Side-chain recognition between a minibinder and a CBS domain protein

The target, a CBS domain-containing protein from the TACK group (possibly one domain of it): MKVEDYMTTEVVIVDEEKSVADIAVIMGRERIGSVIVASGGKPKGIFTERDLLTTFLKEGKSLAVAVKEYASTPLIVAPAGISIYEAAYIMADKHIRRLPLVEEEELVGIITARDLVEAYAK

The starting minibinder, 66 residues long: MTVDEYIEEVRGMVEKKMKETGLGLNEAAEVLFKELKEKIKEGKPPKYLVLYLALWLYVEEENYNN

Folding the sequences together gives this model.
Amino acid sequence: MKVEDYMTTEVVIVDEEKSVADIAVIMGRERIGSVIVASGGKPKGIFTERDLLTTFLKEGKSLAVAVKEYASTPLIVAPAGISIYEAAYIMADKHIRRLPLVEEEELVGIITARDLVEAYAK
Amino acid sequence: MTVDEYIEEVRGMVEKKMKETGLGLNEAAEVLFKELKEKIKEGKPPKYLVLYLALWLYVEEENYNN
């Protein structure tokens, strides 16, 4: 089973200079839990709803700051042609729950720990 | 097993670890992550990899709701 059969292809990418406030609006509007953060059009990191809740809301930080200072980096990616078992191994090894997928250095999707457990459960 | 059954299994594992150690949920989960990671490194069956990921799902939901 390949990750490309289970991944989400509608990935939201934001520029690293975009404010956390703007990203919070995007997350609410698009009903998504993460965005990929890019520098010069290249994916560099990820920012999640959990980052928003823990780093900003719980600690009271200003949302008017650029996301680049708070996105998780480096972005760990994998080829879209890998198996669901290879993706699960990477998630476990790197202690991450979301794995962006690339083809020829282009981001083509993202697969989550939930996606993998659902695929395995079948 | 369904996803819910995997999540219920890891809930039981976390609760047992908390009883045995006196640790809180997040600390007990970290111990379990390490234990499961070691089984994965030993080449144990793919079930341990699925349990590792299910533990992530469980912990995320517990922390999100609290």
């Amino acid at each position: 089973m390949k990750v490309e059969d289970y991944m989400t292809t509608e990935v939201v990418i934001v520029d690293e200079e975009k404010s956390v406030a703007d990203i919070a609006v995007i997350m609410g509007r698009e009903r998504i839990g993460s965005v990929i953060v890019a520098s010069g059009g290249k994916p560099k990191g990820i920012f999640t709803e959990r980052d928003l809740l823990t780093t900003f809301l719980k600690e009271g930080k200003s949302l008017a700051v650029a996301v680049k200072e708070y996105a998780s980096t480096p972005l760990i990616v994998a080829p879209a042609g890998i198996s669901i078992y290879e993706a699960a191994y990477i998630m476990a090894d790197k202690h991450i729950r979301r794995l962006p997928l690339v083809e020829e250095e282009e981001l083509v999707g993202i697969i989550t720990a939930r996606d993998l457990v659902e695929a395995y459960a079948k | 097993m369904t996803v819910d059954e995997y999540i219920e299994e890891v809930r039981g594992m976390v609760e047992k670890k908390m009883k045995e150690t006196g640790l809180g949920l997040n600390e007990a989960a970290e111990v379990l992550f390490k234990e499961l990671k070691e089984k994965i490194k030993e080449g144990k069956p793919p079930k341990y990899l699925v349990l590792y990921l299910a533990l992530w799902l469980y912990v995320e939901e517990e922390n999100y709701n609290n």

The site on the target was largely helical. A88, M91, A92, A113, L116 and V117 offered nonpolar surface, along with the rings of Y85, Y89 and Y120. Just past the acidic D93, a loop carried H95, I96 and R97, while E49, R50, L53, T54 and K58 formed a helical patch rich in charge.

All structures and outcomes here came from computational prediction, and none was confirmed by experiment. The starting design, which the model could not place reliably on the target, served as the first running best.

1. With E60->D and N63->L, the design was predicted to bind far better and became the running best. The binder now took a definite position. On its third helix, D60 formed salt bridges with target R50 and R97, and L63 lay against target R50, L53, T54 and K58. Aspartate complements arginine's charge, and leucine suits the carbon stems of long basic side chains, so either mutation could have contributed.

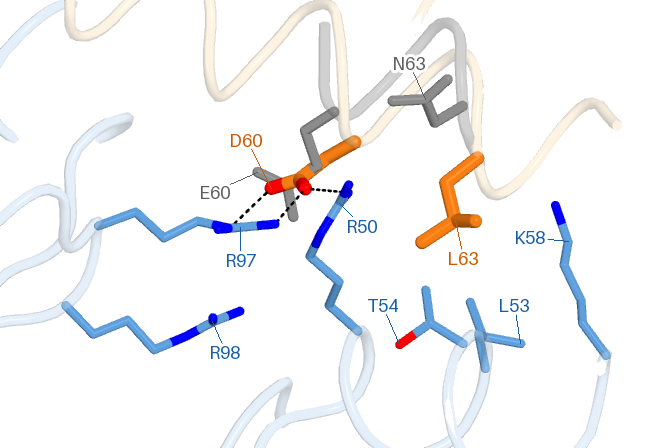
E60->D and N63->L beside target R50, L53, T54, K58 and R97, with old side chains gray, new ones orange and target residues blue. Each close-up shows one of several predicted models, with close polar atoms joined by dashes; a bond that most other predictions lack is treated as absent in the text.

2. Y52->F and N66->L scored far below the running best. Binder Y52 had hydrogen-bonded to target H95 and the backbone of A92, whereas N66 had only grazed target K58. The variant could not be placed reliably. Removing the tyrosine hydroxyl seemed the likelier cause, though it was not tested alone.

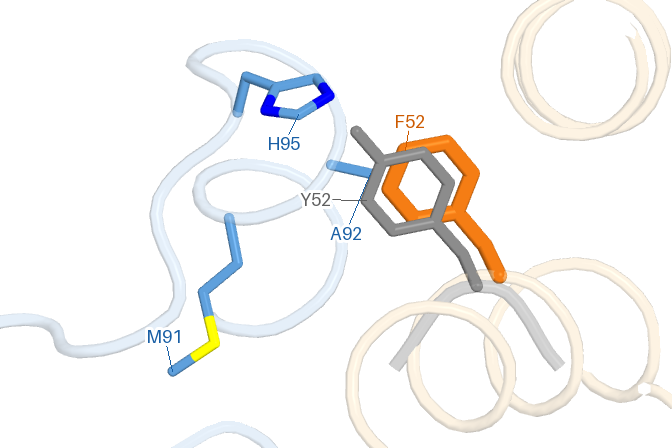
Y52->F with target M91, A92 and H95.

3. K37->V left predicted binding about the same and was not kept. The lysine, on the binder's second helix, had rested against target D93 and hydrogen-bonded to its backbone; valine scarcely reached target A92. Meanwhile, binder Y52 moved its backbone hydrogen bond from target A92 to M91. The lysine's bond was apparently dispensable, or offset by this adjustment.

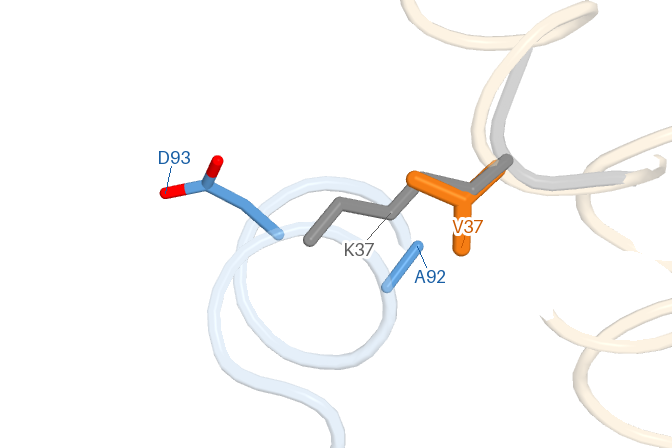
K37->V with target A92 and D93.

4. D60->F brought a large predicted loss. Phenylalanine could not replace the aspartate's salt bridges to target R50 and R97, and no dependable complex emerged. This single mutation suggested that the arginines favored a compact, negatively charged partner over a bulky ring.

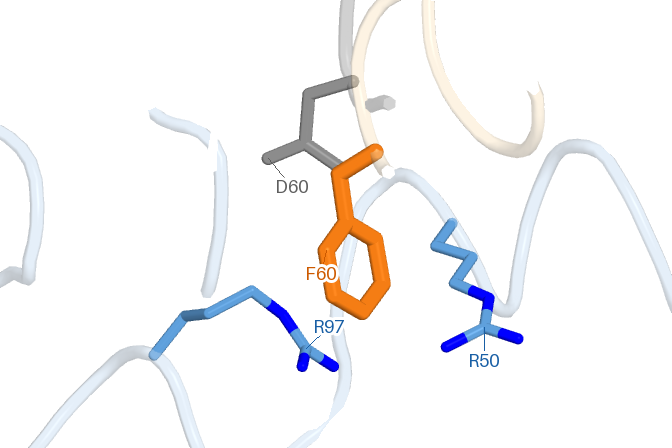
D60->F with target R50 and R97.

5. After W56->M, predicted binding was far stronger, and the mutation joined the running best. Methionine lay along target H95, I96 and R97 as tryptophan had, but gave up a hydrogen bond to the I96 backbone. Binder Y6 gained contact with target V117, and binder Y52 with target H95. A slimmer, flexible side chain may have let the whole binder settle more snugly.

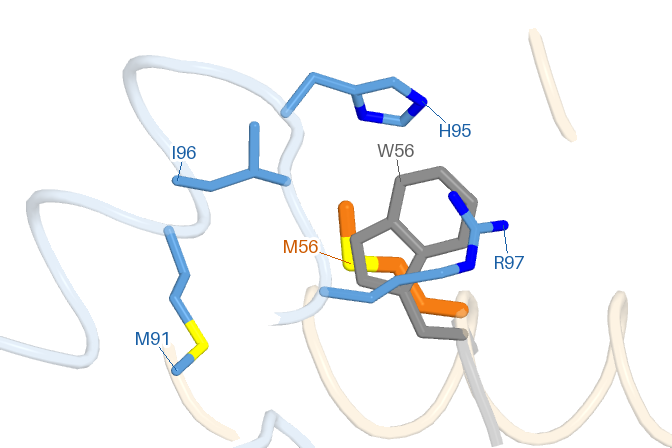
W56->M with target M91, H95, I96 and R97.

6. The pair Y6->L and D60->S was predicted to bind far worse. Leucine only brushed target V117, Y120 and A121, which the tyrosine had covered. Serine hydrogen-bonded to target R97 but lacked the charge for salt bridges with R50 and R97. Shorter reach and lost charge were both plausible causes.

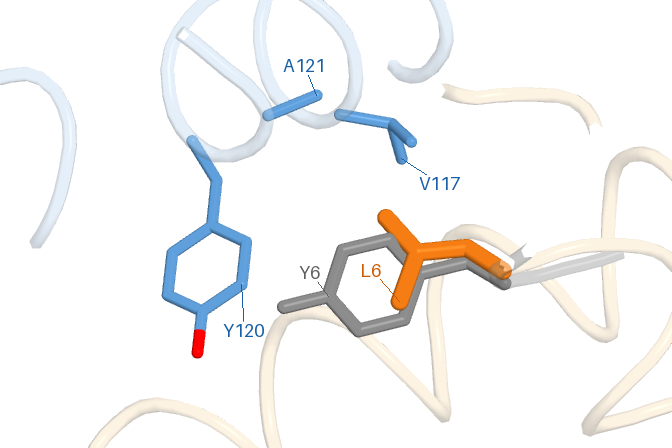
Y6->L with target V117, Y120 and A121.

7. Together, M1->I, M56->Y and E61->Y scored below the running best. Y56 stayed on the target loop and added hydrogen bonds to H95 and the backbones of M91 and I96. Binder position 1 remained marginal, and position 61 lost a faint contact with target R114. The mutations could not be separated, but as with tryptophan, extra hydrogen bonding at position 56 did not ensure a predicted gain.

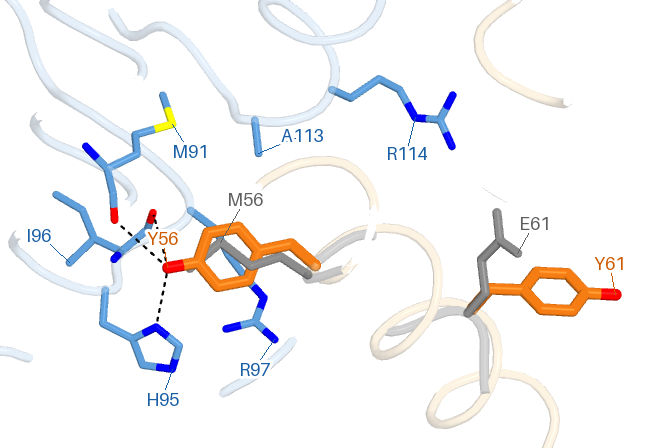
M56->Y and E61->Y with target M91, H95, I96, R97 and R114.

8. L49->Y with M56->W made the design far less likely to bind, by the model. Binder L49 had sat against target A88 and Y89, and M56 against the loop; the variant had no reliable placement. Restoring tryptophan undid an earlier gain, yet the design from trial 1 had docked with W56 and differed only at position 49. That implicated the tyrosine, perhaps too bulky for this spot.

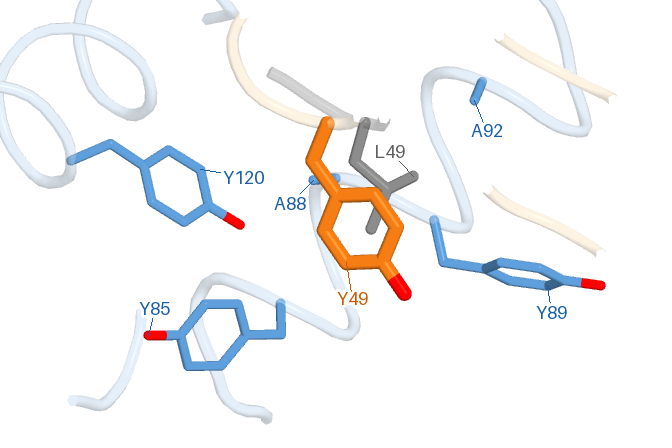
L49->Y with target Y85, A88, Y89, A92 and Y120.

9. Predicted binding was far weaker with V3->I, F33->V and E61->D. Binder V3 had touched target V117 and E118, F33 had leaned on target H95, and E61 had skimmed target R114. The model no longer settled on a complex. Losing the ring beside H95 was the most drastic chemical change, but its share remained unknown.

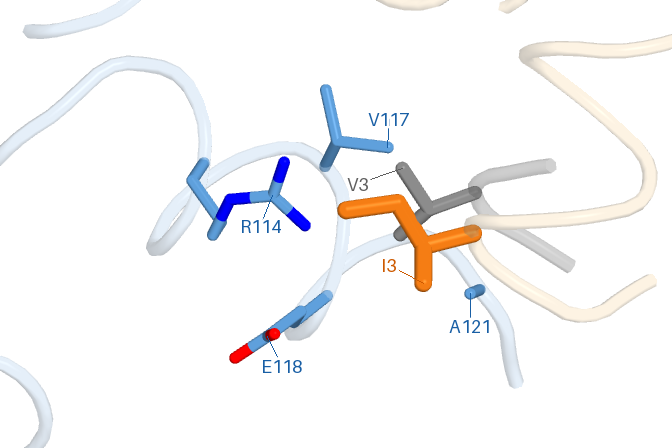
V3->I with target R114, V117, E118 and A121.

10. Combining Y52->P, D60->F and L63->I gave a large predicted loss. The original residues had engaged target A92 and H95, the arginine pair, and the patch around T54, respectively, and the variant's position was uncertain. D60->F had done as much alone in trial 4, and proline probably also strained the binder's third helix.

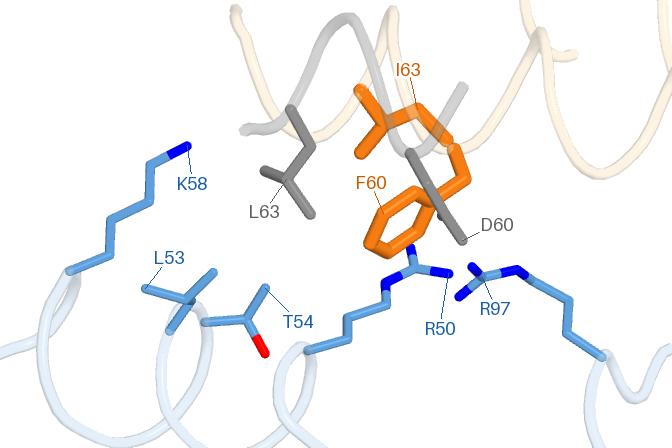
D60->F and L63->I with target R50, L53, T54, K58 and R97.

11. With E9->I, E38->K and E62->V, the design was predicted to bind better, and all three passed into the running best. None of these positions held a steady contact with the target before or after, so contacts did not explain the gain. The binder became less negatively charged, which may have mattered indirectly.

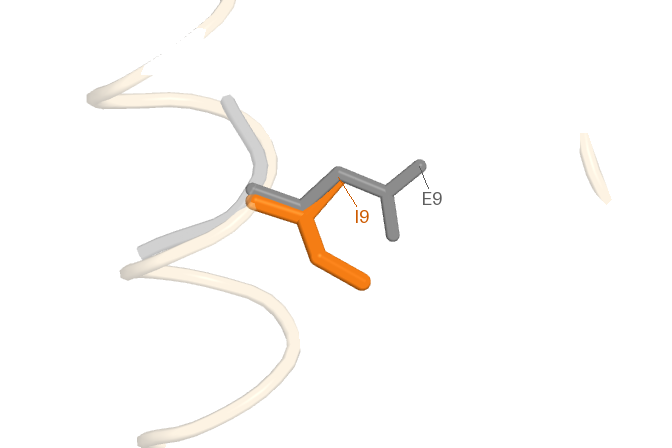
E9->I, with no target residue near enough to be drawn.

12. I40->D and Y52->H weakened predicted binding. Isoleucine had rested on target Y89, which aspartate hardly reached. Histidine stayed against target A92 but lost the tyrosine's packing and hydrogen bond with H95, and binder K37 let go of target D93. Poorer nonpolar cover at position 40 and shorter reach at 52 could each have played a part.

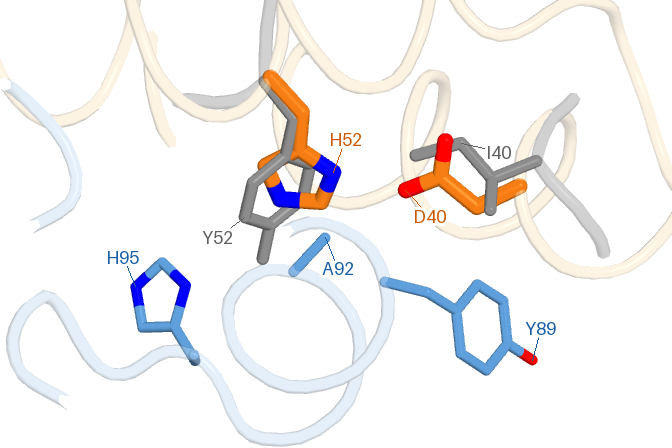
Y52->H and I40->D with target Y89, A92 and H95.

13. The variant carrying V50->Y and Y52->L scored far below the running best. Binder V50 had met target V117 and Y120, whereas the larger tyrosine met A88, L116 and Y120. L52 kept target A92 but lost H95, and binder K37 again parted from target D93. The result fitted a need for tyrosine at position 52, though crowding at 50 was also possible.

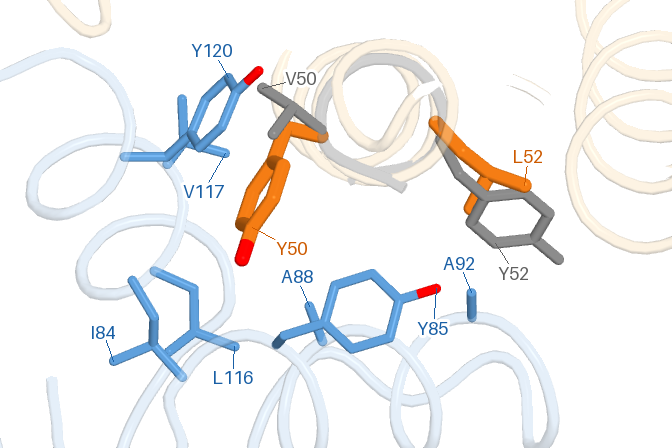
V50->Y and Y52->L with target A88, A92, L116, V117 and Y120.

14. By the model, K37->N and L63->P made binding far less likely. Neither new residue held a steady contact, leaving target D93 and the patch around T54 without these partners, and binder Y64 came away from target E49. Because valine had been tolerated at position 37, suspicion fell on proline, which removed leucine's packing and may have distorted the helix.

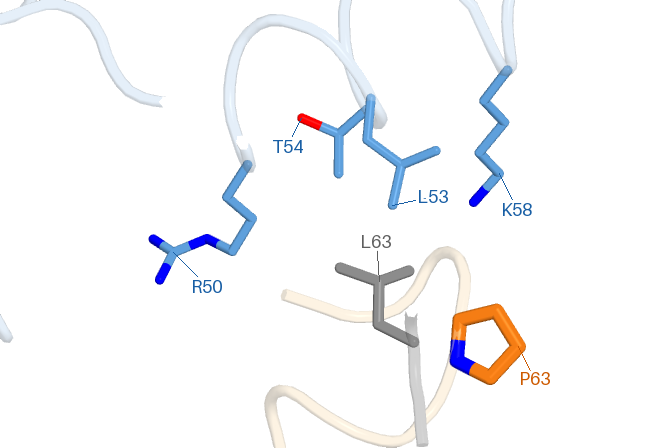
L63->P with target R50, L53, T54 and K58.

15. M56->F and L57->I scored about level with the running best and were not adopted. Phenylalanine preserved the contacts with target H95, I96 and R97 and reached A113, while isoleucine gave up target A113 but kept R114 and V117. The two may have compensated for each other; in this pairing, at least, a ring was acceptable at position 56.

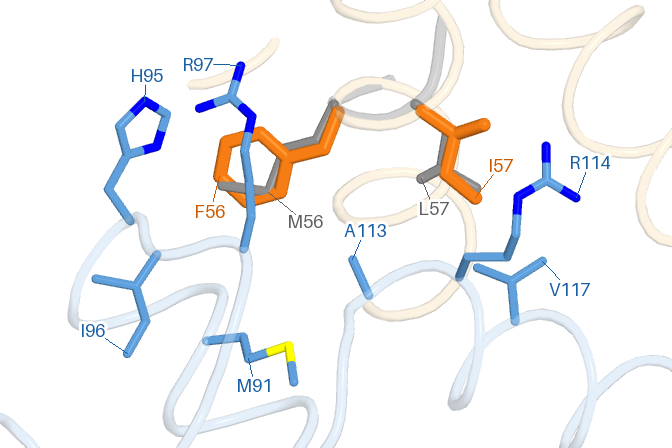
M56->F and L57->I with target H95, I96, R97, A113, R114 and V117.

16. T2->V, F33->L and L63->M led to far weaker predicted binding. V2 made firmer contact with target A121, and L33 still met target H95. M63 retained target L53 and T54 and made a backbone hydrogen bond to K58, but no longer packed against R50 or K58. Binder L49, M56 and Y64 also lost contact with target Y85, I96 and E49, respectively, suggesting a broad loosening that could not be assigned to one mutation.

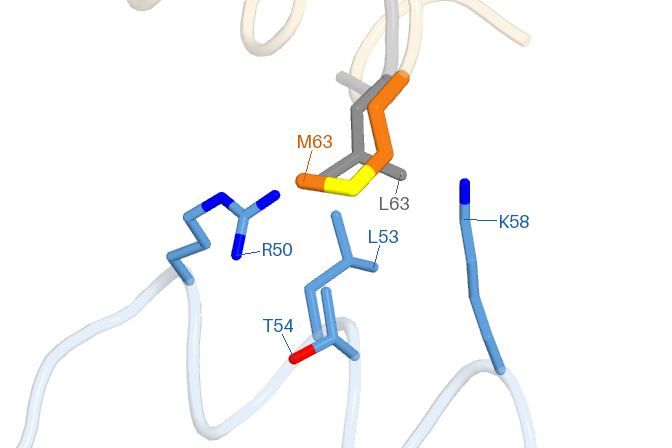
L63->M with target R50, L53, T54 and K58.

The best design overall came from trial 11 and carried E9->I, E38->K, W56->M, E60->D, E62->V and N63->L. It had a confidently modelled interface and was predicted to bind far better than the start.

Its sequence: MTVDEYIEIVRGMVEKKMKETGLGLNEAAEVLFKELKKKIKEGKPPKYLVLYLALMLYVDEVLYNN

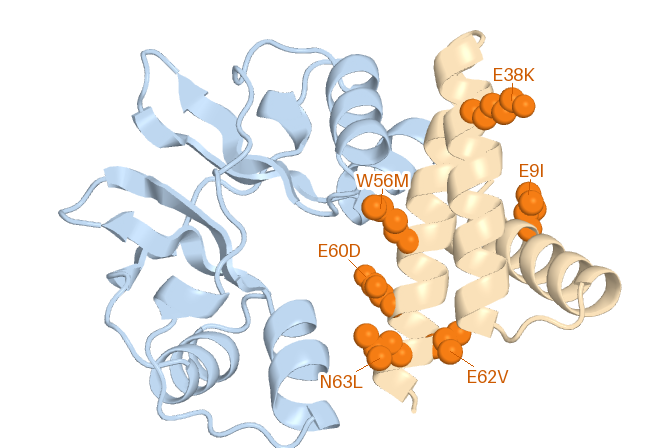
The final complex, with the target pale blue, the binder pale orange and side chains that differ from the start as orange spheres.

The predictions favored a binder whose third helix carried most of the interface. Binder L49, V50, L53 and L57 covered the target's nonpolar surface, supported by V3, Y6, F33 and I40 from the other helices. Position 60 was best served by aspartate facing target R50 and R97, and position 56 by flexible methionine along the target loop, with phenylalanine tolerated alongside I57. Evidence from combined mutations also favored tyrosine at 52, hydrogen-bonded to target H95, and leucine at 63, against target R50, L53, T54 and K58.

The predictions most clearly disfavored phenylalanine at binder position 60, tryptophan at 56 and tyrosine at 49. Less directly, they argued against proline in the third helix, smaller replacements for the rings at 6, 33 and 52, and an acid at 40. Overall, they favored matched charge at the target's arginines and well-fitted nonpolar side chains over additional hydrogen bonds.